Designing a minibinder for plant pyroglutamyl-peptidase I

The target is pyroglutamyl-peptidase I from flowering plants (Mesangiospermae), an enzyme that removes pyroglutamate from the start of peptides. The site is made mostly of loops, with a few strand residues, and mixes aromatic, polar and charged side chains. All structures and binding outcomes here come from computer prediction, and none has been measured in an experiment.

Target sequence: MGSEGPKSVTIHVTGFKKFHGVAQNPTETAVSNLKYYVEMKGLPAGVTLGSCTVLETAGEGGLPALLKVIEESSAGNSSNNGQVIWLHLGVNSGATKFAIERLAVNEATFRCADELGWQPQRVPIVPEDGGINQIRKTSCPTESILEFLKKKGFDVTMSDDAGRFVCNYVYYHSLRFAEEKGHKCLFVHVPTFNRVNQEKQMEFIAALLEAIASTC

Starting binder, 72 residues: GLSQEEYEELYMLLVQSPRPSPEEVRFFKELFGDYTVEELLAGLAEKLGLSEEEQAAMREAIEEFKAAVEAQ

Folding the sequences together gives this model.
Amino acid sequence: MGSEGPKSVTIHVTGFKKFHGVAQNPTETAVSNLKYYVEMKGLPAGVTLGSCTVLETAGEGGLPALLKVIEESSAGNSSNNGQVIWLHLGVNSGATKFAIERLAVNEATFRCADELGWQPQRVPIVPEDGGINQIRKTSCPTESILEFLKKKGFDVTMSDDAGRFVCNYVYYHSLRFAEEKGHKCLFVHVPTFNRVNQEKQMEFIAALLEAIASTC
Amino acid sequence: GLSQEEYEELYMLLVQSPRPSPEEVRFFKELFGDYTVEELLAGLAEKLGLSEEEQAAMREAIEEFKAAVEAQ
Repeated sequence: MGSEGPKSVTIHVTGFKKFHGVAQNPTETAVSNLKYYVEMKGLPAGVTLGSCTVLETAGEGGLPALLKVIEESSAGNSSNNGQVIWLHLGVNSGATKFAIERLAVNEATFRCADELGWQPQRVPIVPEDGGINQIRKTSCPTESILEFLKKKGFDVTMSDDAGRFVCNYVYYHSLRFAEEKGHKCLFVHVPTFNRVNQEKQMEFIAALLEAIASTC
Repeated sequence: GLSQEEYEELYMLLVQSPRPSPEEVRFFKELFGDYTVEELLAGLAEKLGLSEEEQAAMREAIEEFKAAVEAQ
């Protein structure tokens, strides 16, 4: 079944650091351990785990680091290996389910300043796209990814609201950049470790990598 | 009272979104619904060391969640 997927798939993964002295961000822990985890468990043939980067919990001030990772991974036009996909992971403190985010909104409205001191109010993320109601949608097949993960027994749902803080900010920029590069991009929100422990979250992420590779 | 970890979860919840979703409202009600705005704010300020600006923003956010709980 899986032998007929795309020629090859490279998936780059990001998570976020803790913010404002909060002791833990599960995505920092998960992404920091991801390469070791997949070395022990393996990935399907034709799937490569690319960069694994933990981003600052920051919008405008954190954007250069995101862009640097994207540019370094794109290495000009050297990739004839098939698809490149950017998977962003962020925590959603109130969630009991994993959430596949279908879209990001062109609005930055931060309730508090981010880790680097920026606190926009109703600011368009990409002014060239238009007003703060503009959206960008993932080109990943979110329904197929959802069904794959449900078959594996994970508690996962769709979402059209990644918020207006750093997660949505990163997602919106990454969707624009993926479109320009001919890449794909997906954001998935995860519960805290109190709701879904680290071992289960690592299992979910590995299944998510497989789902993305099998359906994109 | 609430633990350091629970105040950290509250803080993350309040910062993530400009408006509460139904799932977030249920989470807030379950863990924090029996506390007053002033109790939650005082605990956040004490446990996380929030600036005056952060405290004002957190008060507004807590009030939004409290209103959303009451509207259910």

The binder's first helix supplies much of the starting interface. Its Tyr11, Met12 and Val15 lie against target Phe19, while Glu9 and Gln16 make hydrogen bonds around target Val91, Ser93 and Thr192. The following loop and the fourth helix both meet target Arg111. Each variant is made from the best design so far, called the working design, and compared with it. All mutations are in the binder.

With p.Leu2Pro + p.Ser21Asn, predicted binding is weaker. Both positions are in loops. Position 2 has no steady target contact with either residue, and Asn21 only grazes target Asn92. Elsewhere, binder Glu9 settles against target Thr192 but loses its backbone hydrogen bond to Ser93, and binder Gln16 stops packing against target Asn92. These shifts may account for the loss, but neither mutation can be singled out.

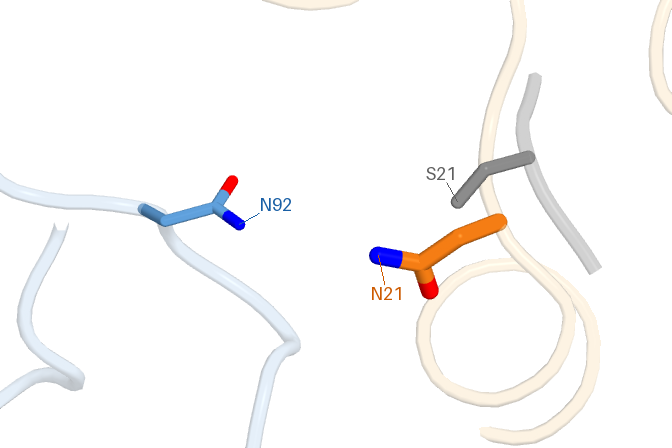
Close-up of p.Ser21Asn near target Asn92, with the old side chain in gray, the new one in orange and target residues in blue. These views use one predicted model apiece and draw its polar contacts as dashes; the text counts only contacts that most of the models share.

The mutation p.Val69Ala leaves predicted affinity about the same. Neither side chain at this fourth-helix position keeps contact with the target, so trimming it appears to cost little. The working design retains valine.

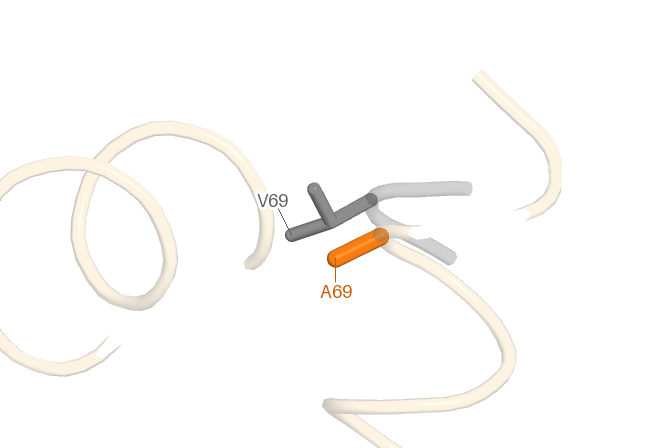
Close-up of p.Val69Ala, with no target residue near enough to draw.

In the third helix, p.Lys47Glu is also about level by the score. Neither lysine nor glutamate engages the target, which probably explains why reversing the charge matters so little. Lysine stays.

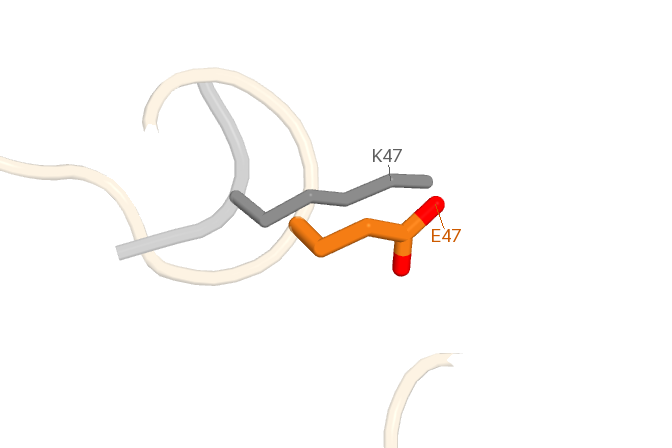
Close-up of p.Lys47Glu, with no target residue within drawing range.

The variant p.Glu54Gln gives a predicted loss. Both side chains hydrogen-bond from the fourth helix to target His20, but a neutral amide may be a poorer partner for histidine than a carboxylate. Binder Glu9, Gln16 and Phe27 also lose contacts along target Asn92 to Gly94, although binder Leu13 gains one at Gly94. Keeping a hydrogen bond does not guarantee keeping the surrounding fit.

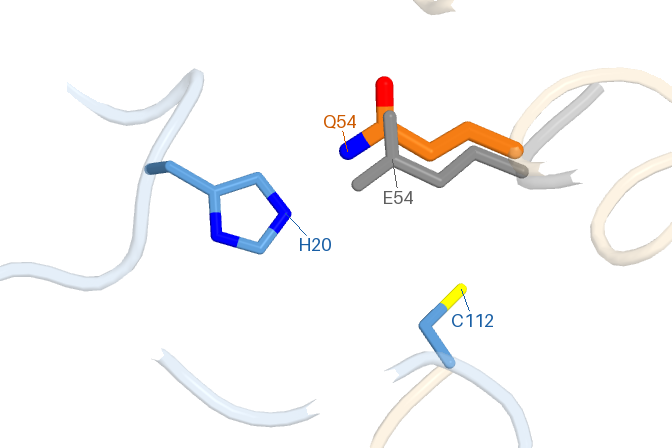
Close-up of p.Glu54Gln with target His20 and Cys112.

Further along that helix, p.Glu64Asp makes no clear difference to predicted binding. The shorter acid still forms the salt bridge with target Arg111, suggesting some tolerance in reach. Binder Gln16 trades its hydrogen bond to the backbone of target Val91 for one to Asn92. Glu64 is retained.

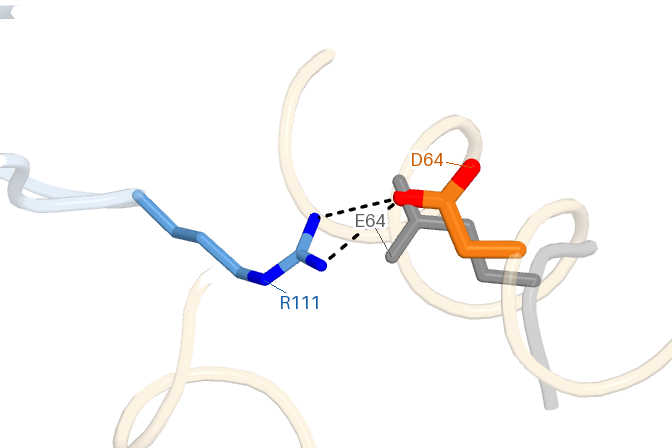
Close-up of p.Glu64Asp with target Arg111.

The combination p.Glu24Lys + p.Leu31Ile + p.Phe65Tyr is predicted to stabilize the complex and becomes the working design. In the second helix, positions 24 and 31 only brush target Asn92 and Arg195, respectively, both before and after. Position 65 makes no steady contact. The new interactions arise in the first helix, where Leu13 packs against target Ser93 and the Gln16 backbone hydrogen-bonds to that of target Arg164. The benefit may come from a small change in how the binder sits, and it cannot be assigned to any one mutation.

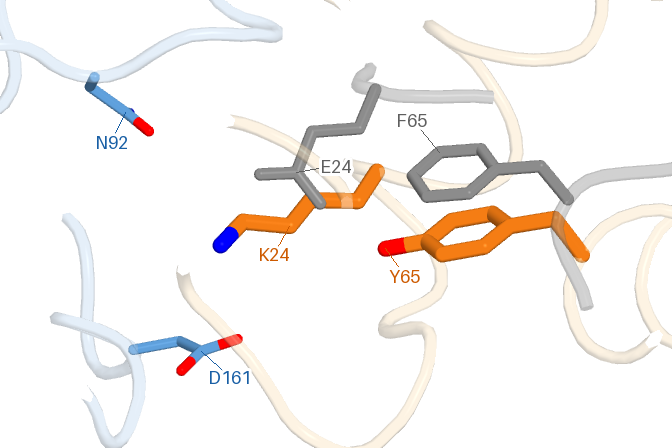
Close-up of p.Glu24Lys and p.Phe65Tyr with target Asn92 and Asp161.

For p.Glu9Lys + p.Leu14Val + p.Leu48Val, predicted affinity is far lower. The model cannot place this binder with confidence, so only the old contacts are informative. In the working design, Glu9 hydrogen-bonds to target Thr192 and forms a salt bridge with Arg195. The Leu14 backbone bonds to target Arg111, and Leu48 rests on target Gly21. Lysine could be repelled by Arg195, and valine is less comfortable in a helix than leucine, but these possible causes are not separated.

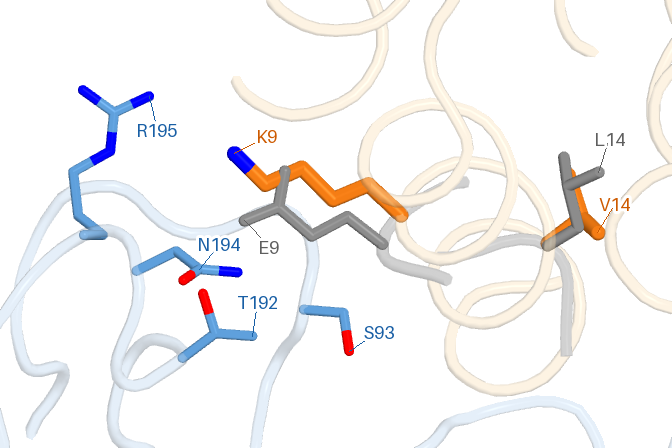
Close-up of p.Glu9Lys and p.Leu14Val with target Ser93, Thr192, Asn194 and Arg195.

A large predicted loss follows p.Leu13Pro + p.Gln16Met + p.Glu64Gly, again without a reliable binding arrangement. Proline replaces a leucine that touches target Ser93 and may distort the first helix. Methionine lacks the amide suited to Gln16's hydrogen bond with the backbone of target Val91. Glycine removes the acid that pairs with target Arg111. Any or all of these could contribute.

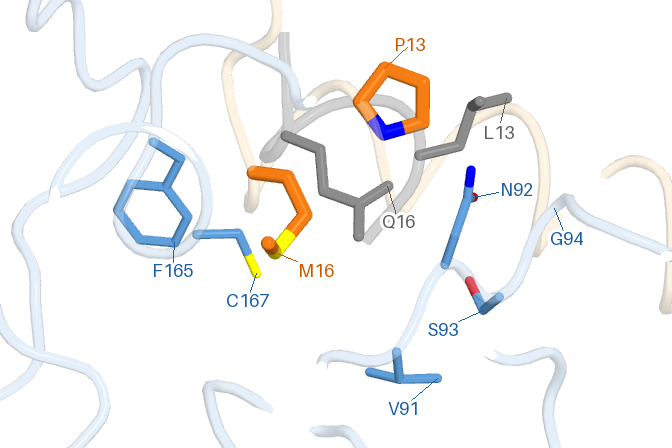
Close-up of p.Gln16Met and p.Leu13Pro with target Val91, Asn92, Ser93, Gly94 and Phe165.

The variant p.Glu6Pro + p.Glu9Met + p.Leu14Phe is inferior by the score. Position 6 loses a marginal contact with target Arg195, while Phe14 preserves the backbone bond to target Arg111. Met9 packs against target Gly94 in place of glutamate's bonds to Thr192 and Arg195, and binder Tyr11 loses its hydrogen bond to target His20. Exchanging polar bonds for modest packing is a plausible cost, as is adding proline to the first helix.

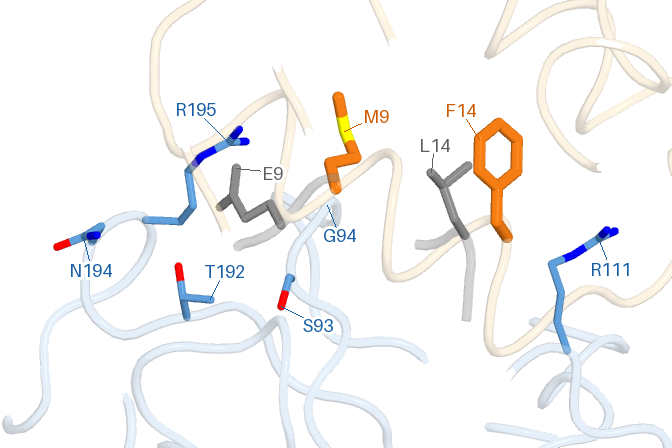
Close-up of p.Glu9Met and p.Leu14Phe with target Gly94, Arg111, Thr192 and Arg195.

Next, p.Glu9His + p.Phe27Tyr is predicted to destabilize the complex. His9 packs against target Thr192 and Asn194 and makes a backbone hydrogen bond to Ser93, but the salt bridge with Arg195 is gone. Tyr27, in the second helix, keeps the contact with target Gly94 and adds Arg195. Binder Tyr11 loses its bond to target His20, binder Met12 leaves target Phe19, and binder Arg19 loses a salt bridge with target Glu107. Every replacement of Glu9 accompanies a loss, which suggests the acid matters, although it is never changed alone.

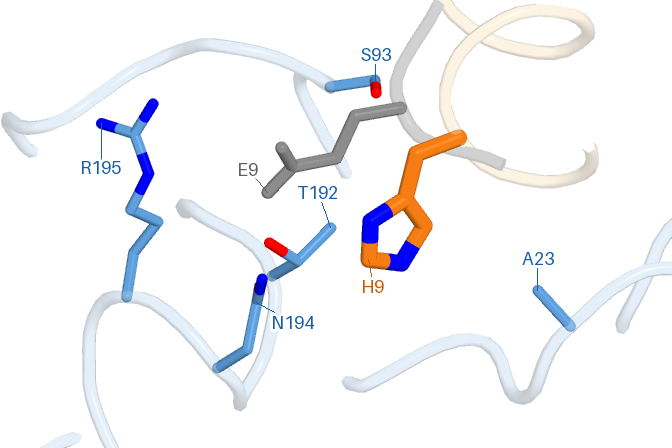
Close-up of p.Glu9His with target Ser93, Thr192, Asn194 and Arg195.

On its own, p.Ser21Asn brings a predicted gain and joins the working design. Serine in this loop scarcely reaches target Asp161, whereas asparagine hydrogen-bonds to it, probably helped by its longer side chain. The same mutation appeared earlier in a losing pair, on a different background, where it did not form this bond. A mutation's value can depend on its company.

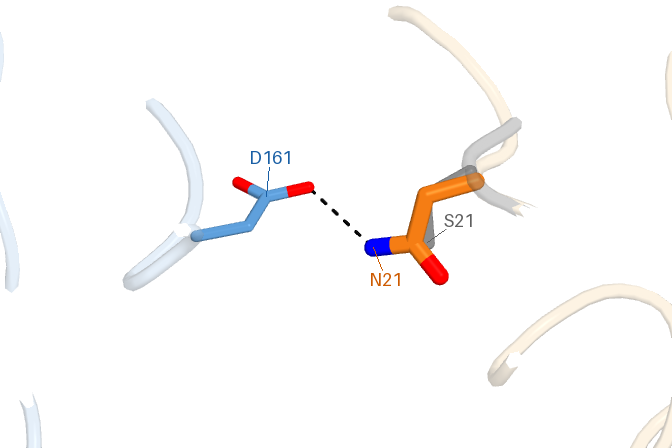
Close-up of p.Ser21Asn with target Asp161.

Predicted binding is weaker with p.Leu14Ile. The backbone hydrogen bonds from binder positions 14 and 17 to target Arg111 both disappear, as does the salt bridge from binder Arg19 to target Glu107. New contacts with target His20, Cys112 and Ser93 apparently do not compensate. Isoleucine branches close to the backbone, like the valine tried earlier, and may shift the end of the helix. A side chain can thus matter even when the contact is made by the backbone.

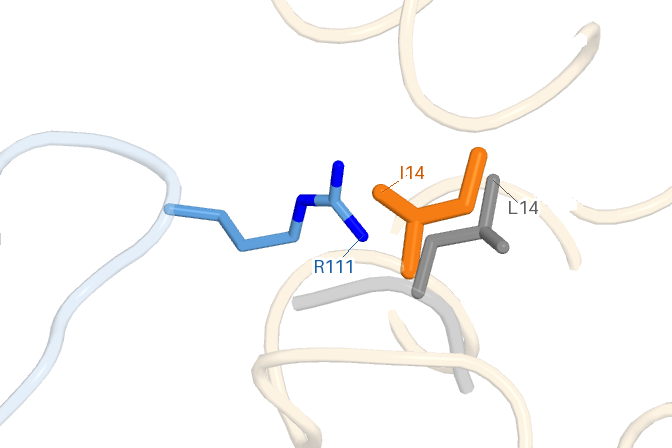
Close-up of p.Leu14Ile with target Arg111.

In the following loop, p.Arg19Glu lowers predicted affinity. Binder Arg19 pairs with target Glu107 but also lies near the positive charges of target Arg122 and Arg164. Glutamate removes that like-charge contact, yet gives up the salt bridge and makes only a glancing contact with target Arg111. Binder Gln16 gains packing against target Asn92. In this patch of mixed charge, a reversal may simply exchange one mismatch for another.

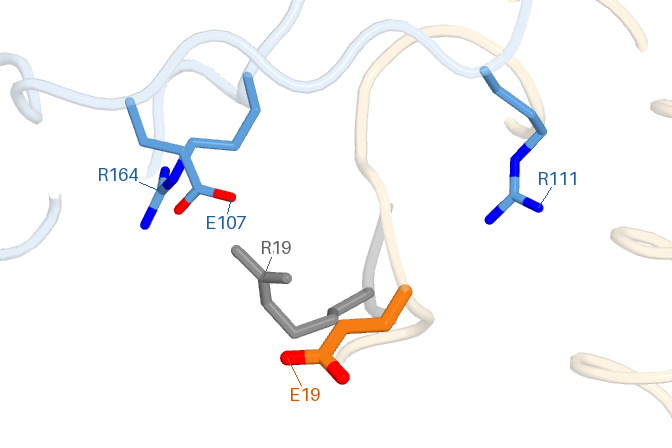
Close-up of p.Arg19Glu with target Glu107, Arg111 and Arg164.

The mutation p.Tyr11Met produces a predicted loss. Tyrosine packs from the first helix against target Phe19 and Val22, but methionine reaches only Val22. Binder Met12 also loses contact with target Ser93. A broad aromatic ring seems to cover this surface better than a flexible hydrophobic chain.

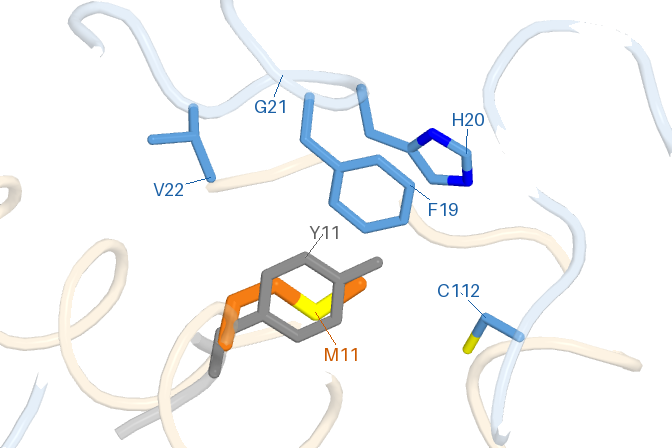
Close-up of p.Tyr11Met with target Phe19, His20 and Val22.

The pair p.Leu2Pro + p.Arg19Tyr is superior by the score, and both mutations are carried forward. Position 2 remains without steady contact. Binder Tyr19 hydrogen-bonds to target Glu107 and packs against both Glu107 and Arg164, although binder Met12 loses its contact with target Ser93. A neutral ring with a hydroxyl can plausibly serve the acid without repelling the arginines, but this pair alone cannot establish which mutation helps.

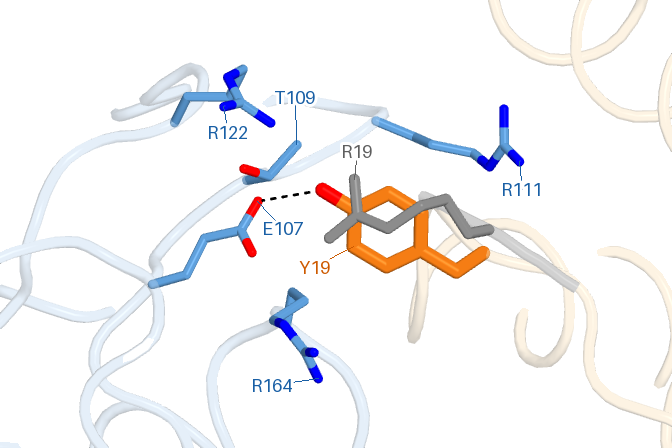
Close-up of p.Arg19Tyr with target Glu107, Thr109, Arg111, Arg122 and Arg164.

The reversion p.Tyr19Arg, which leaves Pro2 in place, makes predicted binding much weaker. Tyrosine's hydrogen bond and packing vanish, and the restored arginine sits near target Arg164 without regaining its salt bridge to target Glu107. This isolates Tyr19 as important on this background and gives no evidence that Pro2 is helpful by itself. Tyrosine stays.

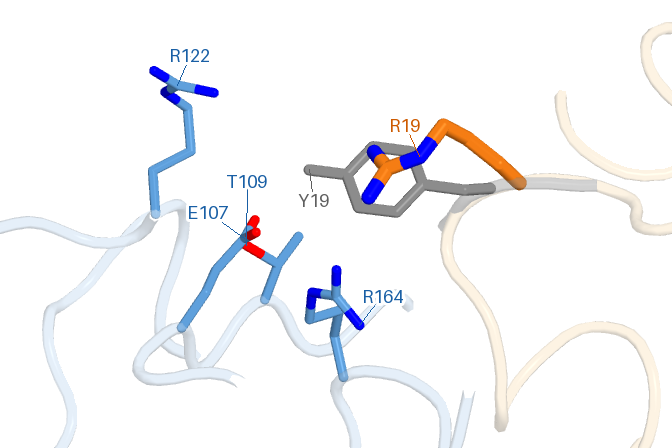
Close-up of p.Tyr19Arg with target Glu107, Thr109, Arg122 and Arg164.

The best design overall carries p.Leu2Pro + p.Arg19Tyr + p.Ser21Asn + p.Glu24Lys + p.Leu31Ile + p.Phe65Tyr. Its predicted binding is far stronger than that of the starting binder, and its interface is modelled with confidence.

Final sequence: GPSQEEYEELYMLLVQSPYPNPEKVRFFKEIFGDYTVEELLAGLAEKLGLSEEEQAAMREAIEEYKAAVEAQ

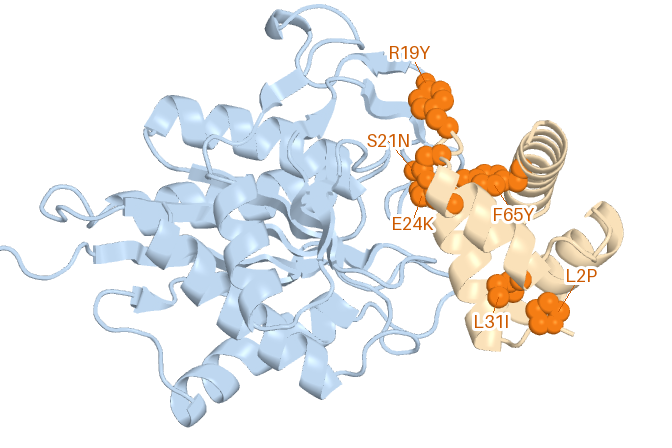
The whole final complex, with the target in pale blue, the binder in pale orange and side chains that differ from the start as orange spheres.

The predictions favor a first helix that covers target Phe19, Val22 and Phe165 with an aromatic residue at binder position 11 and hydrophobic ones at 12 and 15. Around this patch, they favor binder Glu54 facing target His20, either acid at binder position 64 facing target Arg111, and Leu14 with its backbone bond to that arginine. Binder Glu9, at target Thr192 and Arg195, and binder Gln16, at the backbone of target Val91, also look worth keeping, though the evidence comes from combined mutations.

In the binder's loop, the predictions favor neutral hydrogen-bonding side chains: Tyr19 between target Glu107 and Arg164, and Asn21 toward target Asp161. They argue against either charge at binder position 19, branching near the backbone at 14, and removing the ring at 11 or the charge at 54. Less directly, they also discourage proline within the first helix.